Tuning a helical minibinder against a Dictyostelium lipid-recognition protein

The starting design is a 93-residue helical minibinder that lays its first two helices across the strands of its target, an MD-2-related lipid-recognition domain-containing protein from Dictyostelium. Nothing here is measured in the lab: structures and binding effects alike are computed predictions.

Target sequence: MKKIIFKLLVLFSIIINLSRANFSDCGGNKKFEIDTVSVIPIENNENNIISFTIKGFLKENIYEGNIFTIINSGAITFVKEKKPICSSDQSIYCPIESGEIQYNFNISMSKKTPKGQTLYSTVWFTDQNPDQIGCFNINFTL

Starting binder: NNPLAPFTDDDLDVLRSQAAVGSKQLFEFAMQELEQAANAGNYDSAIKGALIVYEALEKRLENPELSEEEKEQTKSDKKETKELIKEIKEAKQ

On the binder's first helix, V14, S17 and Q18 cover an aromatic patch formed by target F68 and W124, helped by L26 from the second helix. Nearby, the binder's D11, D13 and E33 form salt bridges with target K80 or K82. Each trial alters the baseline, meaning the best design so far. Residues belong to the binder unless marked as the target's.

Trial 1 changes G to E at position 22 and Q to T at position 25. G22, in the loop between the helices, grazes target G28, while Q25 rests on target C26 and hydrogen-bonds to target N137. The pair underperforms badly in silico. No reliable pose emerges, so the cause is uncertain, though the loop may need glycine's flexibility, or threonine may lack glutamine's reach.

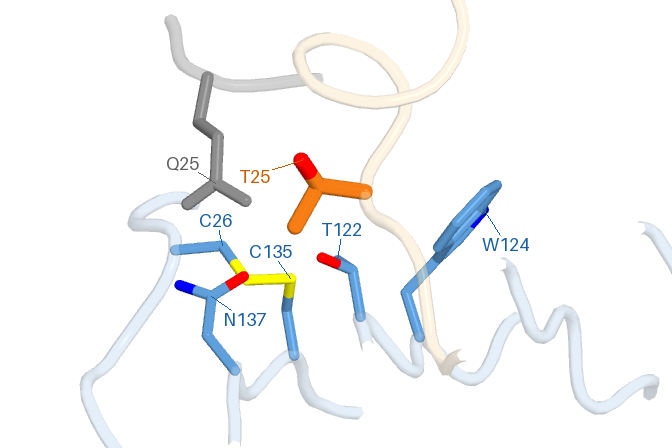
Q to T at position 25, overlaid on the earlier pose near target C26 and N137, with the old side chain gray, the new one orange and target residues blue. Each close-up shows one of several predicted models, with close polar atoms joined by dashes; a bond that most other predictions lack is treated as absent in the text.

Trial 2 tries V to E at position 21 and F to W at position 29. V21 on the first helix touches target Q132, and F29 on the second touches target T122. The calculation strongly disfavors the variant and cannot place it with confidence. A partly buried charge or an oversized ring could be responsible.

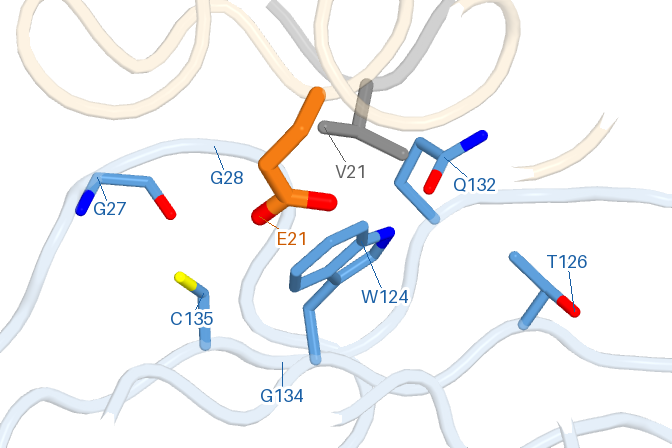
V to E at position 21, near target W124, Q132 and C135.

Trial 3 combines V to W at position 14 with K to M at position 24. V14 sits among target F68, K80 and W124, whereas K24 only brushes target C26. These changes are expected to hurt greatly. Tryptophan may be too large for valine's site, but there is no dependable pose to check this against.

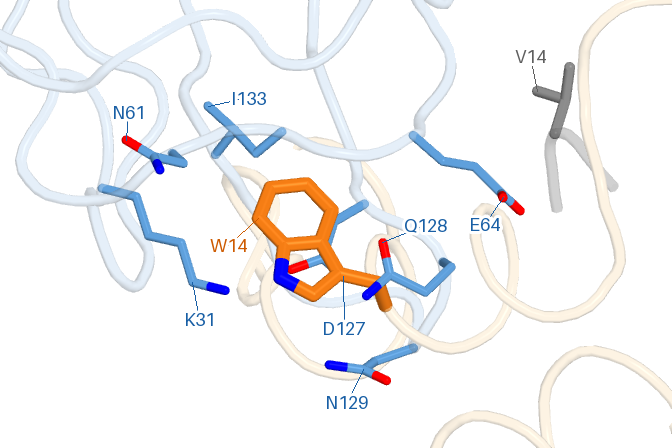
V to W at position 14, overlaid on the earlier pose, with target D127, Q128 and N129 among the residues drawn.

In trial 4, the first helix takes D to E at position 11 and S to E at position 17. D11 pairs with target K80, and S17 lies against target F68 while hydrogen-bonding to target W124. The variant underperforms by a wide margin in silico, and its placement is unclear. Plausibly, a carboxylate at 17 is a poor neighbor for those aromatic rings.

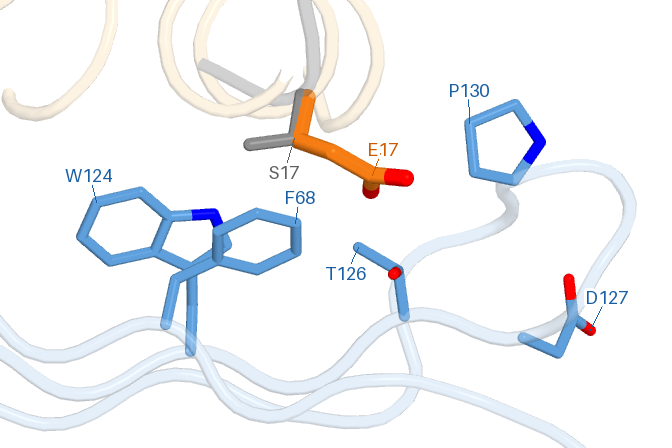
S to E at position 17, overlaid on the earlier pose beside target F68 and W124.

Trial 5 changes V to M at position 14 and Q to K at position 32. V14 contacts target F68, K80 and W124, while Q32 on the second helix has no lasting contact. The calculation strongly favors this pair, which becomes the baseline. M14 keeps valine's partners and adds target I70 and E81. Elsewhere, D10 gains a salt bridge to target K82, K59 hydrogen-bonds to the backbone of target N129, and Q25 leaves target C26. With K32 making no steady contact, the likelier contributor is methionine, whose flexible chain can follow the strand surface.

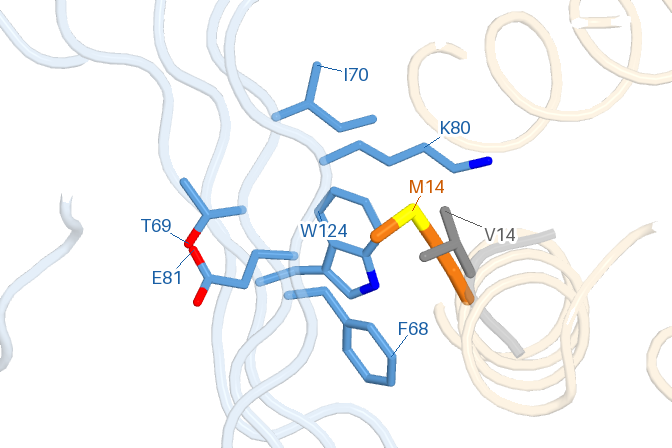
V to M at position 14, among target F68, I70, K80, E81 and W124.

Trial 6 makes D to Q at position 10 and M to Y at position 14. D10 holds the new salt bridge to target K82, and M14 lies between target F68, K80 and W124. The combination is expected to hurt severely, and no trustworthy pose results. The lost charge and the rigid, polar-tipped ring are both possible causes.

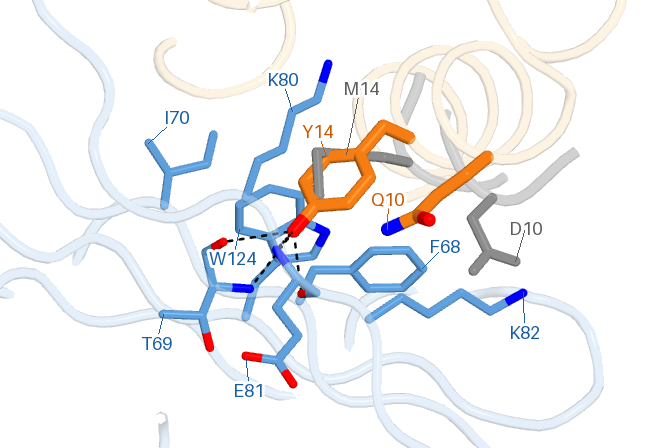
M to Y at position 14 and D to Q at position 10, near target F68, K82 and W124.

Trial 7 pairs M to F at position 14, on the aromatic patch, with E to Q at position 33, where glutamate bridges to target K80. It underperforms the baseline in silico. F14 retains methionine's contacts and adds target K82, and V21 reaches target W124. However, Q33 hardly meets target K80, L26 leaves target C135 and F29 leaves target T122. A looser second helix may outweigh the gains on the first.

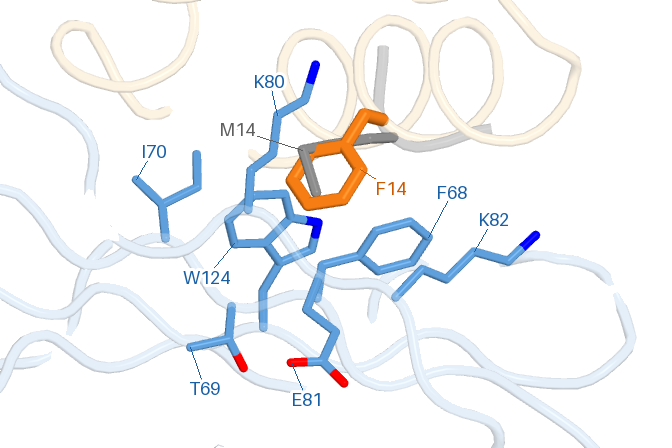
M to F at position 14, among target F68, I70, K82 and W124.

Trial 8 changes M to S at position 14 and G to R at position 22. M14 spreads over the target's strands around F68, while G22 skims target G28. The calculation heavily disfavors the result. The binder adopts a different pose, with R22 against target G27 and S14 without a steady partner. Serine probably offers too little nonpolar surface, although the altered loop could also move the binder.

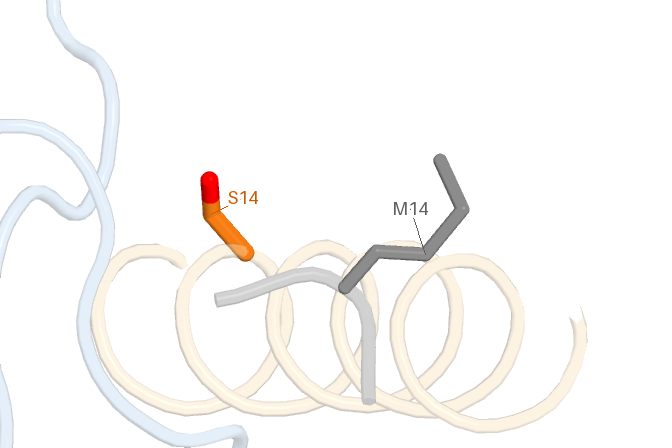
M to S at position 14, with the old binder overlaid on the new pose and no target residue close enough to draw.

Trial 9 introduces N to D at position 1 and Q to A at position 18. N1, at the chain's tip, lightly touches target T77 and K80, and Q18 leans on target W124. This variant outperforms in silico and becomes the baseline. D1 forms a salt bridge with target K80 as D11 gives up its own, and A18 still touches target W124. V21 gains target W124 and a backbone-to-backbone hydrogen bond with target G28, and D13 meets target F68, though M14 loses target I70 and S23 its hydrogen bond to target C26. The small, helix-friendly alanine may let the helix settle closer.

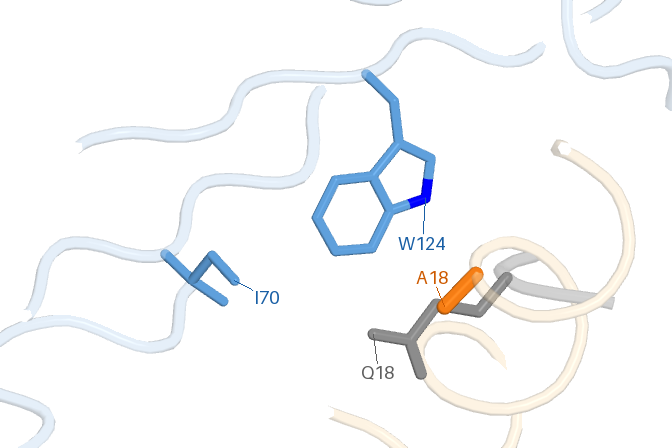
Q to A at position 18, beside target I70 and W124.

Trial 10 changes F to A at position 29 and K to I at position 32. In the current baseline, F29 lies against target I70 and K80, and K32 hydrogen-bonds to the backbone of target A75. The pair is expected to hurt substantially. Neither replacement keeps a stable contact, the pose shifts, and A18 and V21 come away from target W124. This suggests that the phenyl ring helps brace the binder.

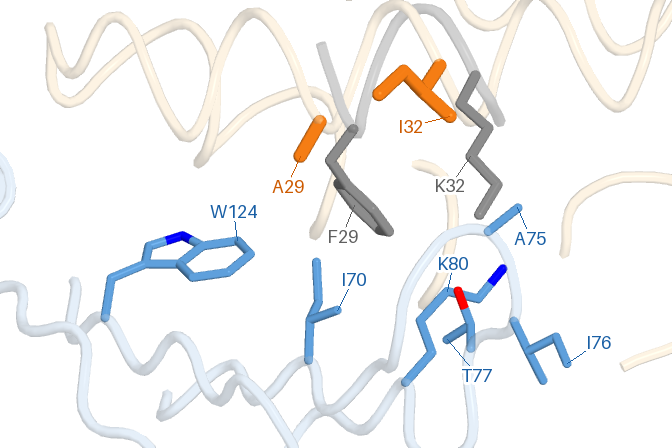
F to A at position 29 and K to I at position 32, near target I70, A75 and K80.

Trial 11 restores two starting residues, with D to N at position 1 and K to Q at position 32. D1 pairs with target K80, and K32 bonds to the backbone of target A75. The calculation finds little difference, so the baseline stays. N1 only grazes target K80, while Q32 makes the same backbone bond. By inference, the earlier gains owe more to M14 and A18, which both remain.

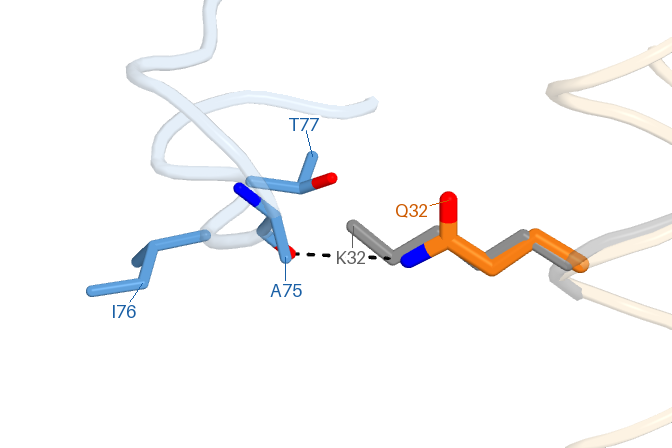
K to Q at position 32, beside target A75, I76 and T77.

Trial 12 tests M to F at position 14 with K to E at position 82. M14 touches target F68, K80, E81 and W124, while the binder's own K82, on its fourth helix, has no regular target partner. The variant performs about equally in silico and is not kept. F14 adds target I70, and D11 regains its bridge to target K80. The site apparently has room for a phenyl ring in this design, without rewarding it.

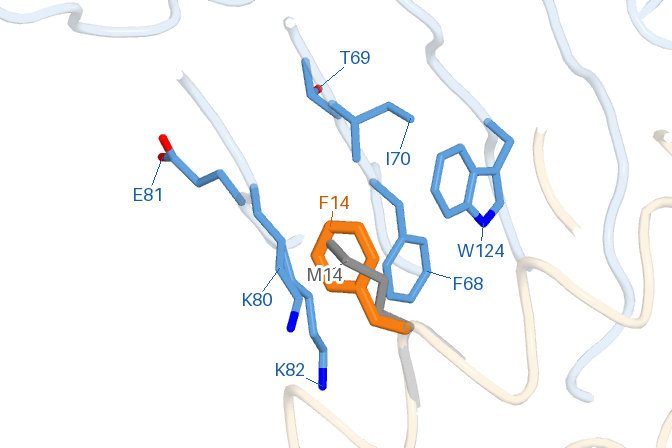
M to F at position 14, among target F68, I70, K80 and W124.

Trial 13 changes M to S at position 14 and V to F at position 21. M14 covers the aromatic patch, and V21 nestles against target W124, Q132 and C135 while bonding to the backbone of target G28. The calculation sharply disfavors the pair. S14 keeps only target F68. F21 spreads onto target G27, G28 and G134 but loses the backbone bond. Wider contact along the loop seemingly cannot replace that bond and the central packing.

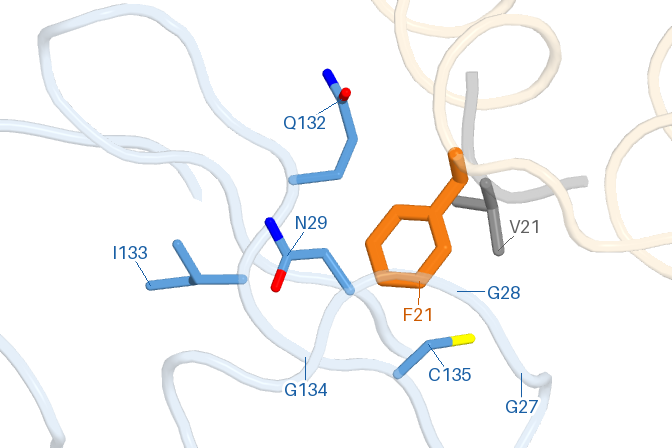
V to F at position 21, near target G27, G28, Q132 and C135.

Trial 14 makes K to E at position 32 and E to D at position 33. K32 reaches the backbone of target A75, and E33 both lies along target K80 and pairs with its charge. In silico, the variant falls far below the baseline. E32 finds no steady partner, D33 keeps the salt bridge without the packing, and V21 loses its bond to target G28. Glutamate cannot donate a hydrogen bond as lysine and glutamine do, and aspartate may be too short to lie along the target's lysine.

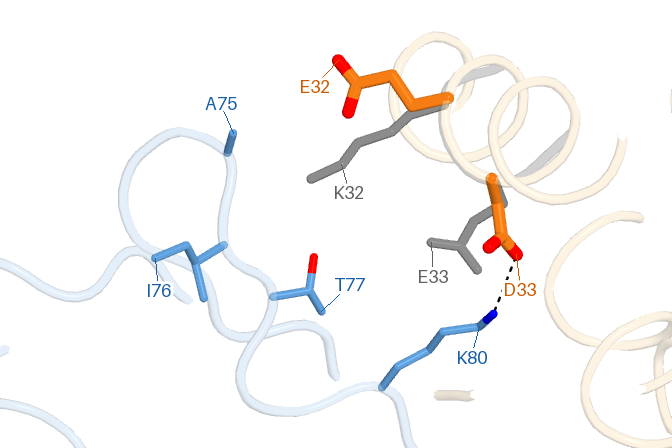
K to E at position 32 and E to D at position 33, beside target A75 and K80.

Trial 15 brings D to Y at position 11 and S to I at position 23. D11 is only just in touch with target K80, and S23, in the connecting loop, rests on target C26. The changes are expected to hurt a great deal. With no convincing pose, contacts cannot explain why, though a branched side chain might crowd the loop.

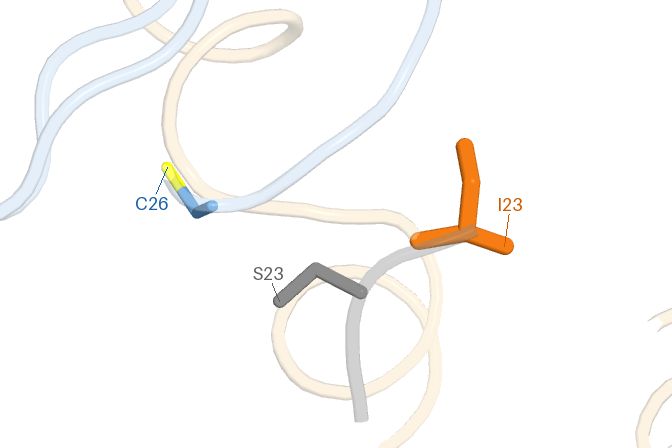
S to I at position 23, overlaid on the earlier pose beside target C26.

Trial 16 changes M to L at position 14 and S to N at position 17. Both old residues touch target F68 and W124, with S17 hydrogen-bonding to the latter. The calculation strongly disfavors the variant and leaves its position unresolved. Leucine's branching may fit less well than methionine's slim chain, or asparagine's amide may sit poorly against the rings.

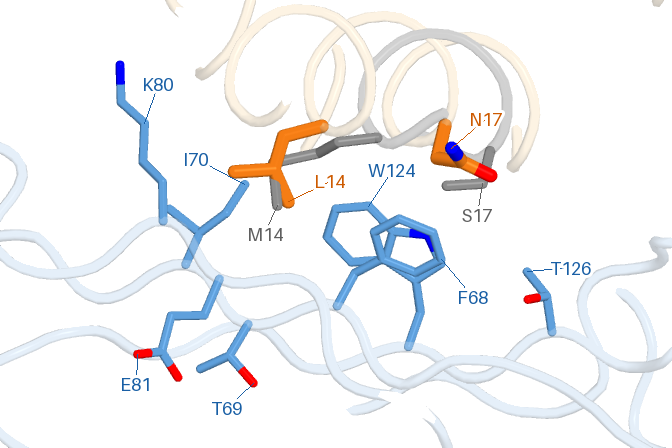
M to L at position 14 and S to N at position 17, near target F68 and W124.

Trial 17 tries D to E at position 10 and F to V at position 29. D10 bridges to target K82, and F29 covers target I70 and K80. This design greatly underperforms in silico. E10 trades the salt bridge for a hydrogen bond to the backbone of target K82, and V29 scarcely reaches target I70 and T122. The pose shifts, taking V21 off target G28 and W124. The resemblance to trial 10 points to the missing ring at 29, although neither trial isolates it.

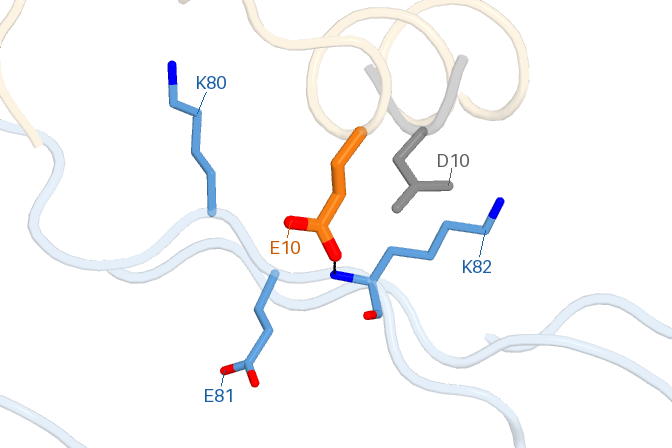
D to E at position 10, beside target K80, E81 and K82.

Trial 18 combines S to W at position 17 with E to Q at position 33. S17 touches target F68 and hydrogen-bonds to target W124, while E33 pairs with target K80. The changes are expected to help, and both enter the baseline. W17 keeps target F68, extends to target T126, P130, D131 and Q132, and hydrogen-bonds to target W124 through its own backbone. Q33 hydrogen-bonds to target K80, which regains its salt bridge with D11. The broad indole ring probably drives the gain by covering surface beyond serine's reach.

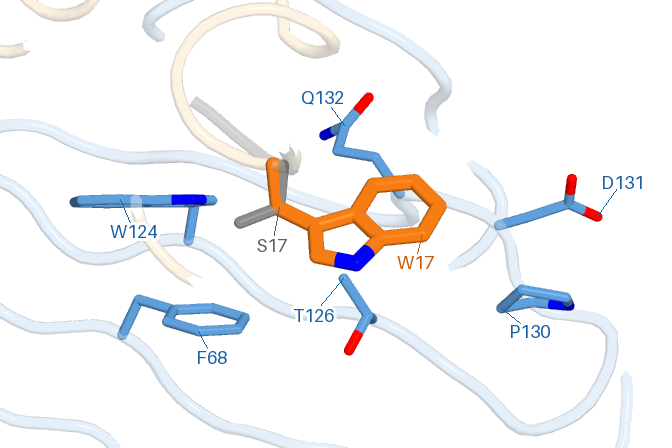
S to W at position 17, among target F68, W124, T126, P130 and Q132.

Trial 19 changes M to F at position 14 and A to I at position 20. M14 contacts target F68, K80, E81 and W124, and A20 has no consistent partner. The calculation disfavors the pair by a large margin. F14 adds target I70 and K82, and I20 remains unengaged. W17 now leans on target W124 but loses its hydrogen bond there, and A18 loses that residue too. Since F14 is tolerated in trial 12, the trouble may lie with I20 or with fitting rings at both 14 and 17.

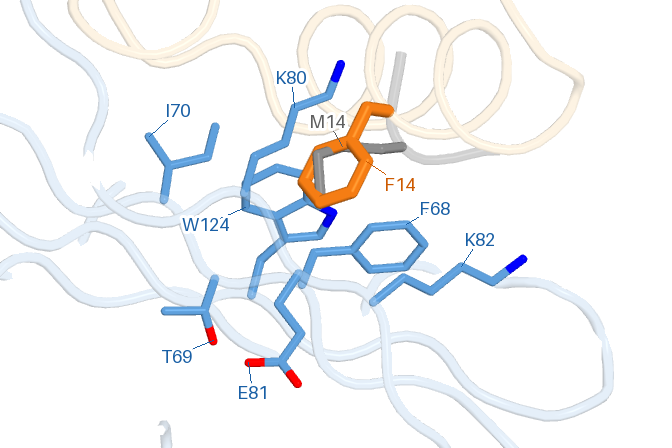
M to F at position 14, among target F68, I70, K82 and W124.

The best design overall comes from trial 18. It carries D1, M14, W17, A18, K32 and Q33, far outperforms the start in silico, and has a confidently predicted interface.

Final binder: DNPLAPFTDDDLDMLRWAAAVGSKQLFEFAMKQLEQAANAGNYDSAIKGALIVYEALEKRLENPELSEEEKEQTKSDKKETKELIKEIKEAKQ

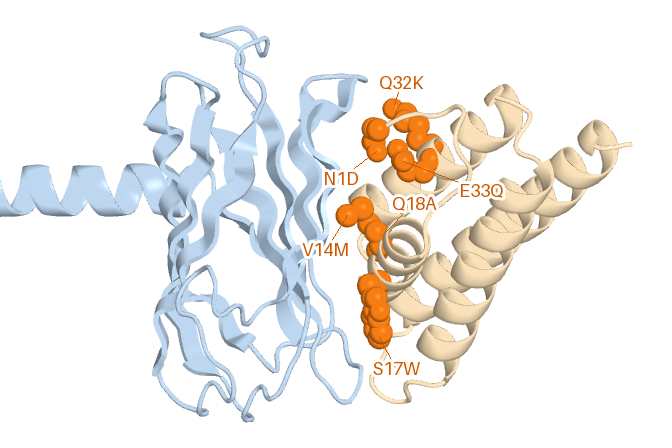
The final complex, with the target pale blue, the binder pale orange and side chains that differ from the start as orange spheres.

The predictions favor a binder that closely covers target F68 and W124. That means flexible, nonpolar methionine at 14, a broad tryptophan at 17 reaching toward target P130, and a small alanine at 18. Valine at 21 suits a fit in which its backbone meets target G28. From the second helix, L26 covers target T122 and W124, and F29 braces against target I70 and K80. Around this core, the favored designs offer aspartates at 10 and 13 to target K82, and acidic or hydrogen-bonding groups at 1, 11 and 33 to target K80, although the charges at 1 and 33 appear dispensable.

Because the changes come in pairs, the warnings are less certain for any single residue. The calculations disfavor designs with serine, leucine, tyrosine or tryptophan at 14, where phenylalanine at best breaks even. They also disfavor those that put glutamate or asparagine at 17, replace V21 or F29, or enlarge loop residues 22 and 23. Extra contacts alone do not ensure better predicted binding, and they seem most useful when the first helix stays seated on target W124.